Q: Which surface of the target, a cyclic AMP receptor protein from Fundidesulfovibrio, does this 87-residue minibinder cover?
The target sequence is MSGFEGISLFADLDPGEIEAVRPLFTRREVPAATRIIAEGETGSEMFVLVAGSVRVVKSMVLPGIAPEALAGKEPSKVLAHLTGDDAPFFGEMGLVSDAPRSATVETQEPCIFLVTDRERLFKLVRARPETGCKLLAALCGRLAHMVRTSNAEVVKLTTALAILLAGRS
The starting binder is LSKIDVVKEQIIEEFGLTPEEEARVEEQFEKIKNTDDPEEIKDAVNEIVQIVMEHFRHHGHHGHHDESTVRFELARIFFFGLHVEQI

Structure prediction before any mutation:
Amino acid sequence: MSGFEGISLFADLDPGEIEAVRPLFTRREVPAATRIIAEGETGSEMFVLVAGSVRVVKSMVLPGIAPEALAGKEPSKVLAHLTGDDAPFFGEMGLVSDAPRSATVETQEPCIFLVTDRERLFKLVRARPETGCKLLAALCGRLAHMVRTSNAEVVKLTTALAILLAGRS
Amino acid sequence: LSKIDVVKEQIIEEFGLTPEEEARVEEQFEKIKNTDDPEEIKDAVNEIVQIVMEHFRHHGHHGHHDESTVRFELARIFFFGLHVEQI
């Protein structure tokens, strides 16, 4: 299993800083078929998947396009599958935002998570500002990359959509 | 969480594509990810349409899944992908 140091959020921390960060996380064992994040609920926890697998599921309720296709059935789609091989993390938007969770995360097998939350993160930031600054900078870098990637994908998907619709004439 | 990967997986799932068809669709989405050229995107999208059309011909749905219907269903999936958000 990848060690705590392998979590990408900690890439710029030195060993002493990693030891200062370690207490922010608690180990949580979760059985299969468990919803650890529920779409539409507010949450402040961030999860690192260190063992097992999860699926990301989203409601198919989209304005104007989805309703008739979804009438009378469970309106959800699997968006992604994640495994503990890379120690992926998710839910980090809850560390910096009060927005409702945008998707459901559900375990597919027994999982081991490392879990922290907004309160613990900002307690560390106050107690160890240099370490906290590195963590917040890493989060900002991750979010900035996600925005740039998302913008590029929107252009490509919008182009593809126009091509699909033009061919219907 | 990648919008393009979500669209890819939804196409595979909703049309019930075979593993061979899945690999062909994945190749086209890799092309879409790696180009800024609208003509390359057009070629990839049109190939995805053809893969889905061939799938329905294979399963005896001929005449009930014309190209216009396939394009509309694909457009719906692409539009859904635009609304995928980070968790």

A: It lies along the target's helix from Met146 to Leu165 and reaches over neighbouring strands and loops, including Lys77 and Leu79. All structures and binding outcomes here come from computation, not measurement. Each step is compared with the parent, the best design up to that point.

Q: Would the binder substitutions Glu9Lys, Phe72Arg and Phe78Met together count as affinity-maturing?

A: Yes, predicted affinity improves, and this becomes the parent. In the binder's first helix, Glu9 has no steady contact, whereas Lys9 rests on the target's Val78 and Leu79. In the fourth helix, Met78 keeps the contacts Phe78 makes with the target's Ala160 and Leu164 but loses Leu157, while Arg72 sits near the target's like-charged Arg168. The new lysine packing may help, but no single substitution can be credited.

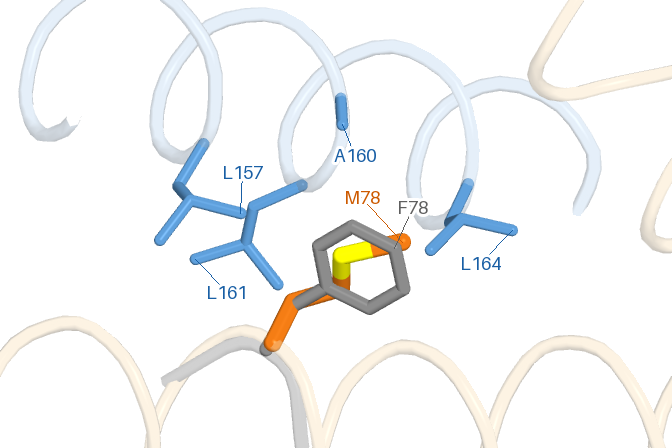
Phe78Met beside Leu157, Ala160, Leu161 and Leu164, with the old side chain gray, the new one orange and target residues blue. In every panel, a dashed line is a polar contact in that particular model; the text follows the consensus of the predictions, so the two can differ.

Q: After Ile4Gln, Arg71Ala and Arg72Phe, how well does the binder bind?

A: Probably far less well, so the parent stays. The variant cannot be placed on the target with confidence. In the parent, Ile4 lies against the target's Glu153 and Leu157, and Arg71 hydrogen-bonds to the backbone of the target's Ile163 while touching Leu164 and Gly167. Disturbing both ends of this helical patch may be the cost, since Arg72Phe merely restores the starting residue.

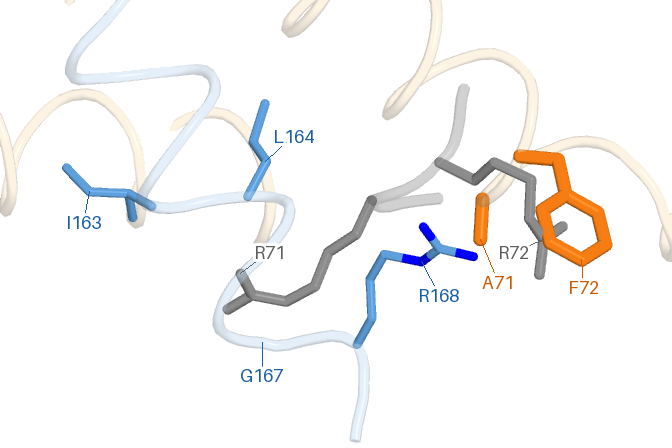
Arg71Ala and Arg72Phe, laid onto the parent's pose, near the target's Ile163, Leu164, Gly167 and Arg168.

Q: Is my colleague right that the Arg76Trp variant binds more poorly than the parent?

A: No, it is predicted to bind more strongly and is carried forward. Arg76, in the fourth helix, sits near the target's positive Lys77. Tryptophan removes that pairing and packs against the target's Met60 and Leu70, while the binder's Phe79 gains contacts with the target's Leu62, Ile65 and Leu161. A large aromatic ring seems to suit this greasy patch.

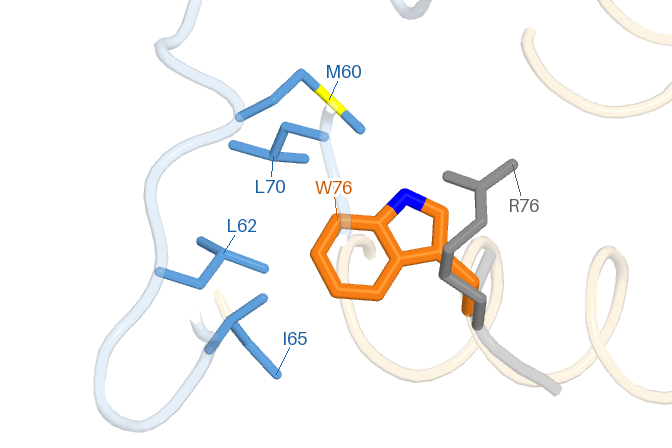
Arg76Trp with the target's Met60, Leu62, Ile65 and Leu70.

Q: Should I expect Lys33Asp to leave binding intact, or change it?

A: Expect it to stay intact, and the parent is retained. This second-helix position hydrogen-bonds to the target's Lys156 through the backbone both before and after, which may be why reversing the side chain's charge matters little.

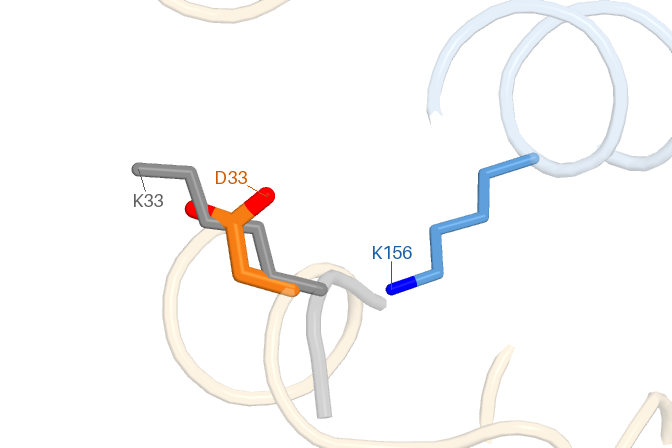
Lys33Asp beside the target's Lys156.

Q: True or false: relative to the parent, Gln10Leu would favor binding.

A: True, by prediction, and Leu10 joins the parent. Gln10 leans on the target's Lys77 and hydrogen-bonds to the backbone of Val78. Leucine gives up the bond but keeps the packing. Lysine has a long hydrocarbon stem, and a nonpolar neighbour may cover it without the cost of stripping water from a polar group.

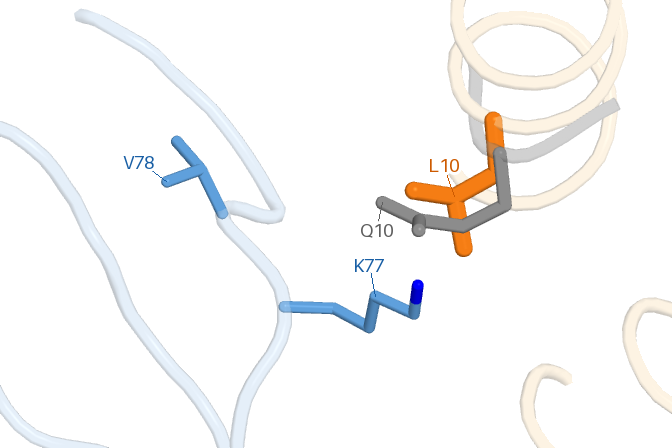
Gln10Leu beside the target's Lys77 and Val78.

Q: Does Phe80Glu leave the target bound more firmly than the parent does?

A: No, about as firmly in the model, and it is not adopted. Phe80, in the fourth helix, touches the target's Lys58, Met60, Leu62, Lys77 and Leu79, whereas glutamate keeps only Leu62. New contacts from the binder's Leu10 and Glu14 to Leu62, and Glu73 to the target's Pro63, may compensate, though the binder's Phe79 and His83 lose Leu62.

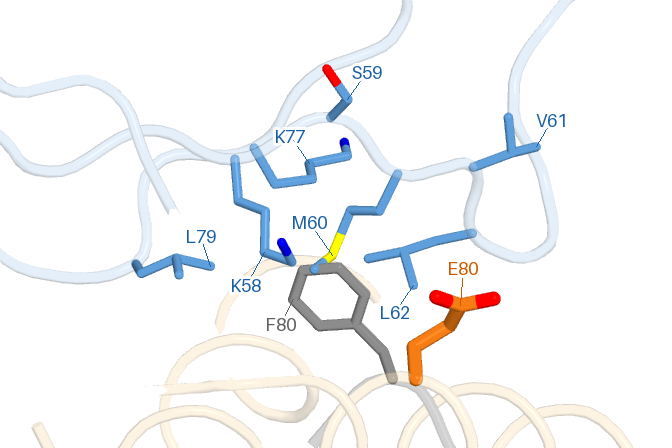
Phe80Glu among the target's Lys58, Met60, Leu62, Lys77 and Leu79.

Q: Would Leu74Glu be considered an affinity-maturing change?

A: No, predicted affinity erodes sharply, and the parent stands. The binder's Leu74 packs from the fourth helix against the target's Leu164, and with glutamate no reliable pose emerges. Burying a charge against leucine is a likely cause, though the binder's own helix packing might also suffer.

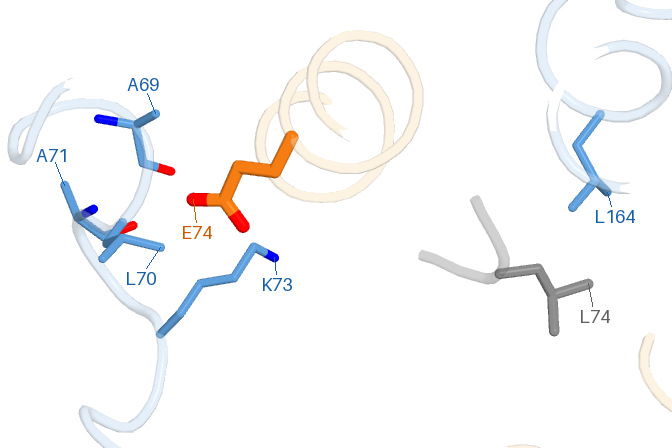
The binder's Leu74Glu, laid onto the parent's pose, with the target's Leu70, Lys73 and Leu164.

Q: How well does the binder bind after Val45Glu?

A: Probably about as well as before, so valine stays. From the third helix, Val45 touches the target's Ala160, Ile163 and Leu164. Glutamate instead meets Thr159 and Ala160, hydrogen-bonding to the latter's backbone. The binder's Asn46 and Val49 pick up Ile163 and Leu164, while its Arg71 loses a hydrogen bond, so gains and losses may cancel.

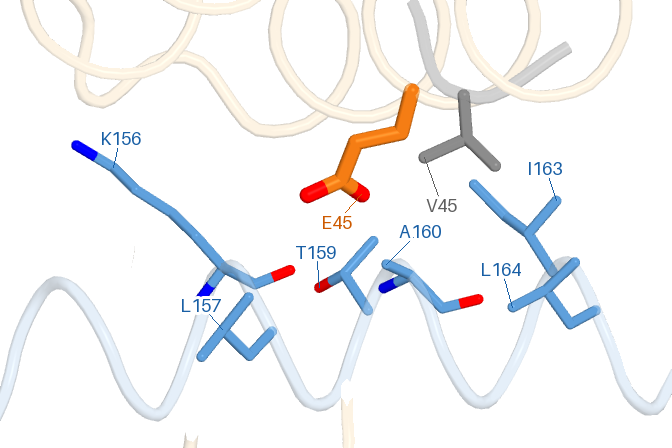
Val45Glu with the target's Thr159, Ala160, Ile163 and Leu164.

Q: My colleague thinks the Pro38Ile variant binds more poorly than the parent. Is that so?

A: No, predicted binding is comparable, and the parent is unchanged. Pro38, in the third helix, only grazes the target's Ile163, and isoleucine just brushes Thr159. The position seems too peripheral for a larger hydrophobic group to pay off.

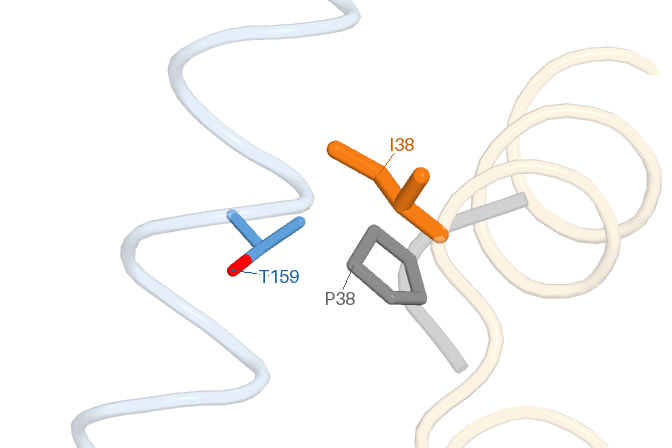
Pro38Ile near the target's Thr159.

Q: Should I expect Leu10Glu to change binding or leave it intact?

A: Expect a large change for the worse, so leucine stays. Glutamate trades packing on the target's Lys77 for a salt bridge with it, which looks attractive on paper. However, the binder's Glu14 already pairs with that lysine, and a second acid may not repay its loss of water. Leucine, glutamine and glutamate fare progressively worse here, suggesting that the site prefers a nonpolar group.

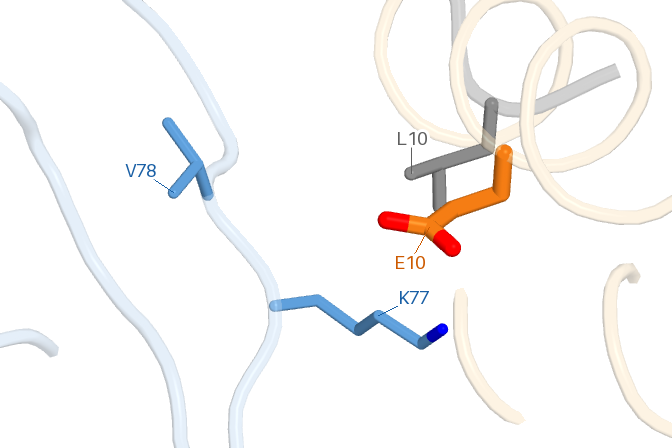
Leu10Glu beside the target's Lys77 and Val78.

Q: True or false: Lys3His would favor binding relative to the parent.

A: False; it is predicted to disfavor binding and is dropped. At the start of the first helix, both residues touch the target's Ser150, Glu153 and Val154 and hold a backbone hydrogen bond to Glu153. Histidine even adds a bond to Ser150, so these contacts do not explain the decline. Losing positive charge near Glu153 might, and the binder's Lys9 also loses a hydrogen bond to the target's Val78.

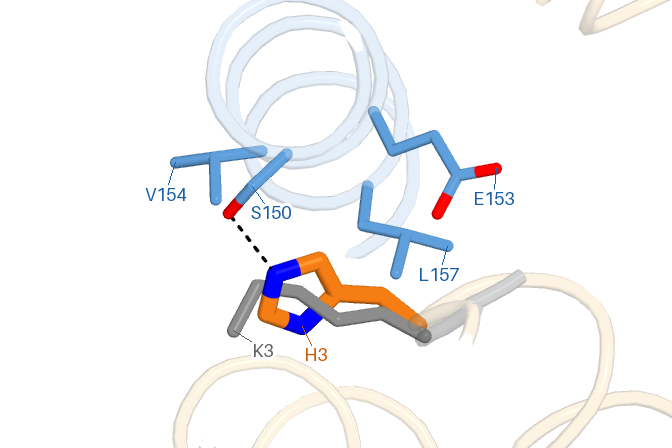
Lys3His with the target's Ser150, Glu153, Val154 and Leu157.

Q: Does Leu74Met hold the target more firmly than the parent does?

A: No, just as firmly by prediction, so the parent remains. Methionine packs on the target's Leu164 as leucine does. Set beside the glutamate variant, this suggests that hydrophobic character matters more here than exact shape.

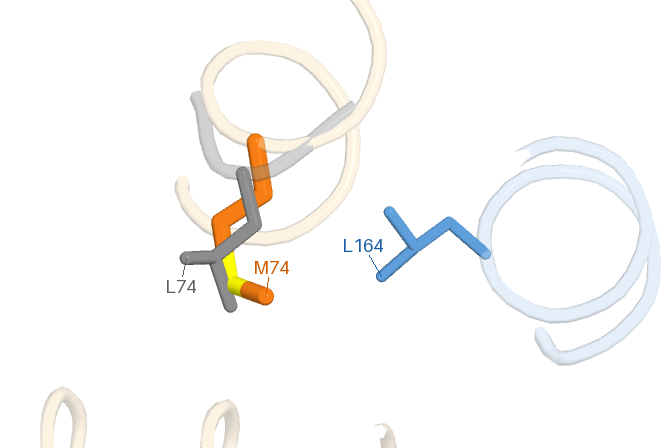
The binder's Leu74Met against the target's Leu164.

Q: Would Val45Phe count as affinity-maturing?

A: No, predicted affinity stays flat, and it is not kept. The ring retains the target's Ala160 and reaches Lys156 but gives up Ile163 and Leu164, while the binder's Arg71 again loses its bond to Ile163. With valine, glutamate and phenylalanine all comparable, this position appears able to accommodate quite different side chains.

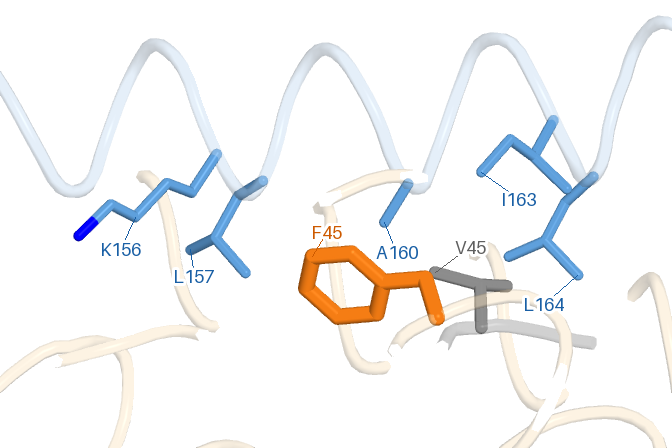
Val45Phe with the target's Lys156, Ala160, Ile163 and Leu164.

Q: After Gln50Arg, how well does the binder bind?

A: Probably about as well as the parent, which stays. Neither residue at this third-helix position makes lasting contact with the target, so the added charge presumably has no partner.

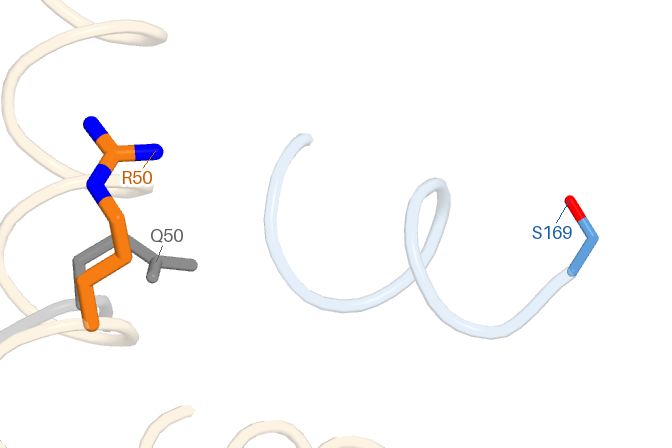
Gln50Arg with the target's Ser169.

Q: Is it true, as my colleague thinks, that a variant with Lys3Gln, Ile32Glu and Leu74Met binds more poorly than the parent?

A: Yes, the prediction agrees, and the set is discarded. Gln3 hydrogen-bonds to the target's Ser150 but no longer packs on it or on Val154. Glu32, in the second helix, keeps the backbone bond to the target's Lys156 but loses isoleucine's packing there. Met74 still touches the target's Leu164 and is neutral alone, so suspicion falls on the other two substitutions, whose effects cannot be separated.

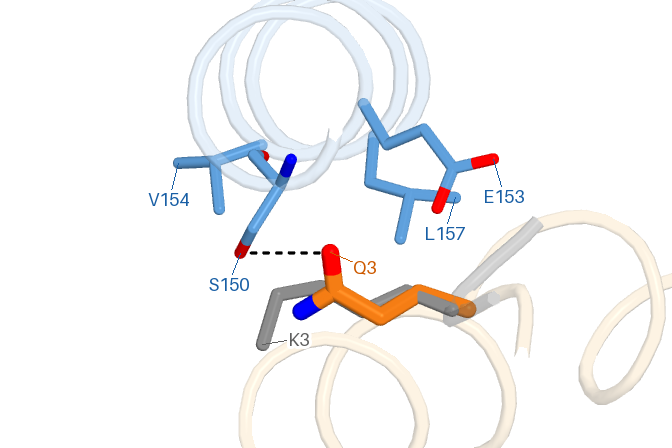
Lys3Gln with the target's Ser150, Glu153, Val154 and Leu157.

Q: Should I expect Lys42Ala to leave binding intact, or alter it?

A: It is expected to stay intact, and the parent carries on. Alanine touches the target's Ile163 from the third helix just as lysine does, suggesting that the long chain and its charge add little.

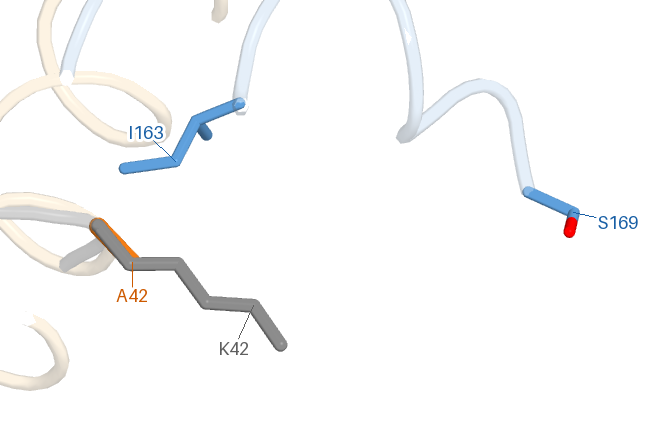
Lys42Ala with the target's Ile163 and Ser169.

Q: True or false: Met78Ile would favor binding over the parent.

A: False; modelled binding is essentially unaffected, and methionine stays. Isoleucine exchanges contacts with the target's Ala160 and Leu164 for one with Leu157, while the binder's Ile41 picks up Ala160. Either hydrophobic side chain seems to suit this leucine-rich face.

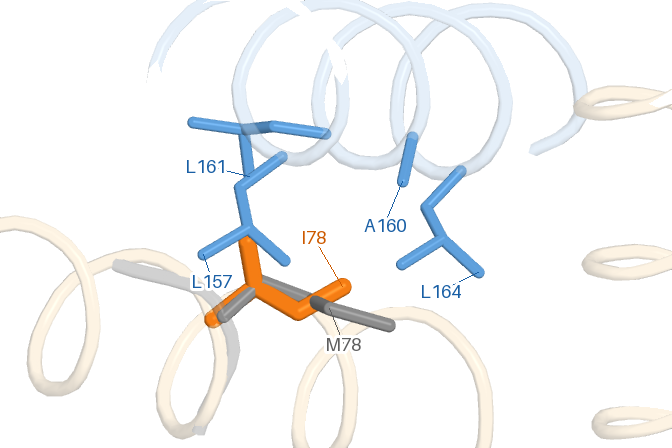
Met78Ile with the target's Leu157, Ala160, Leu161 and Leu164.

Q: Does Val84Gln leave the target more firmly bound than the parent does?

A: No, less firmly in the prediction, so valine is kept. Val84, in the binder's tail, packs on the target's Leu79. Glutamine instead lies against the target's Lys58 and hydrogen-bonds to it, while the binder's Phe80 loses the target's Lys58 and Lys77. The new bond apparently does not repay the lost packing.

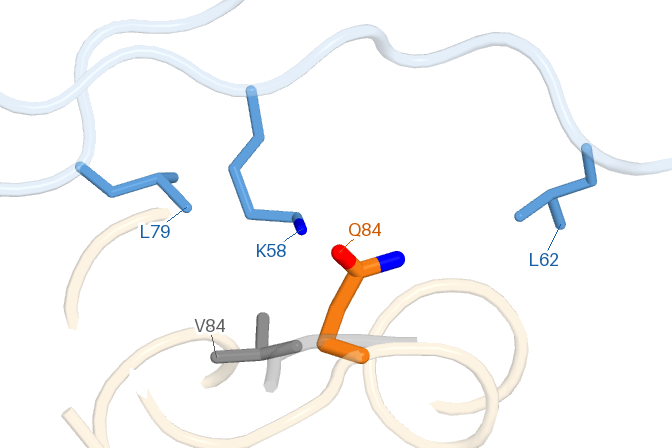
Val84Gln with the target's Lys58, Leu62 and Leu79.

Q: Which design is best overall?

A: It carries Glu9Lys, Gln10Leu, Phe72Arg, Arg76Trp and Phe78Met. It is predicted to bind far better than the starting binder, with a confidently modelled interface.
Its sequence is LSKIDVVKKLIIEEFGLTPEEEARVEEQFEKIKNTDDPEEIKDAVNEIVQIVMEHFRHHGHHGHHDESTVRRELAWIMFFGLHVEQI

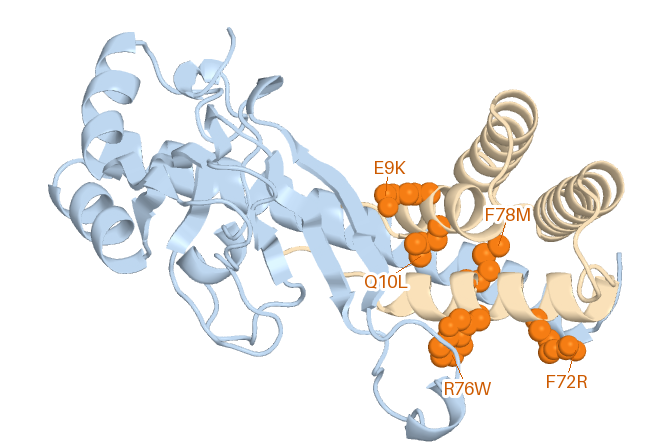
The final complex, with the target pale blue, the binder pale orange and side chains that differ from the start as orange spheres.

Q: What does this target want from a binder?

A: The predictions favor hydrophobic cover along the target's long helix, with leucine or methionine at binder position 74 against Leu164 and methionine or isoleucine at 78. They favor keeping the binder's Lys3 and Ile4 at one end of that helix and Arg71 at the other, although the last two are tested only in combination. Over the target's loops and strands, they favor a large aromatic at binder position 76 against Met60 and Leu70, leucine at 10 against Lys77, and valine at 84 against Leu79.

Binder positions 33, 38, 42, 45, 50 and 80 tolerate the substitutions tried. The predictions argue against glutamate at 10 or 74, histidine at 3 and glutamine at 84. On this surface, a new hydrogen bond or salt bridge is generally not predicted to be worth giving up hydrophobic packing.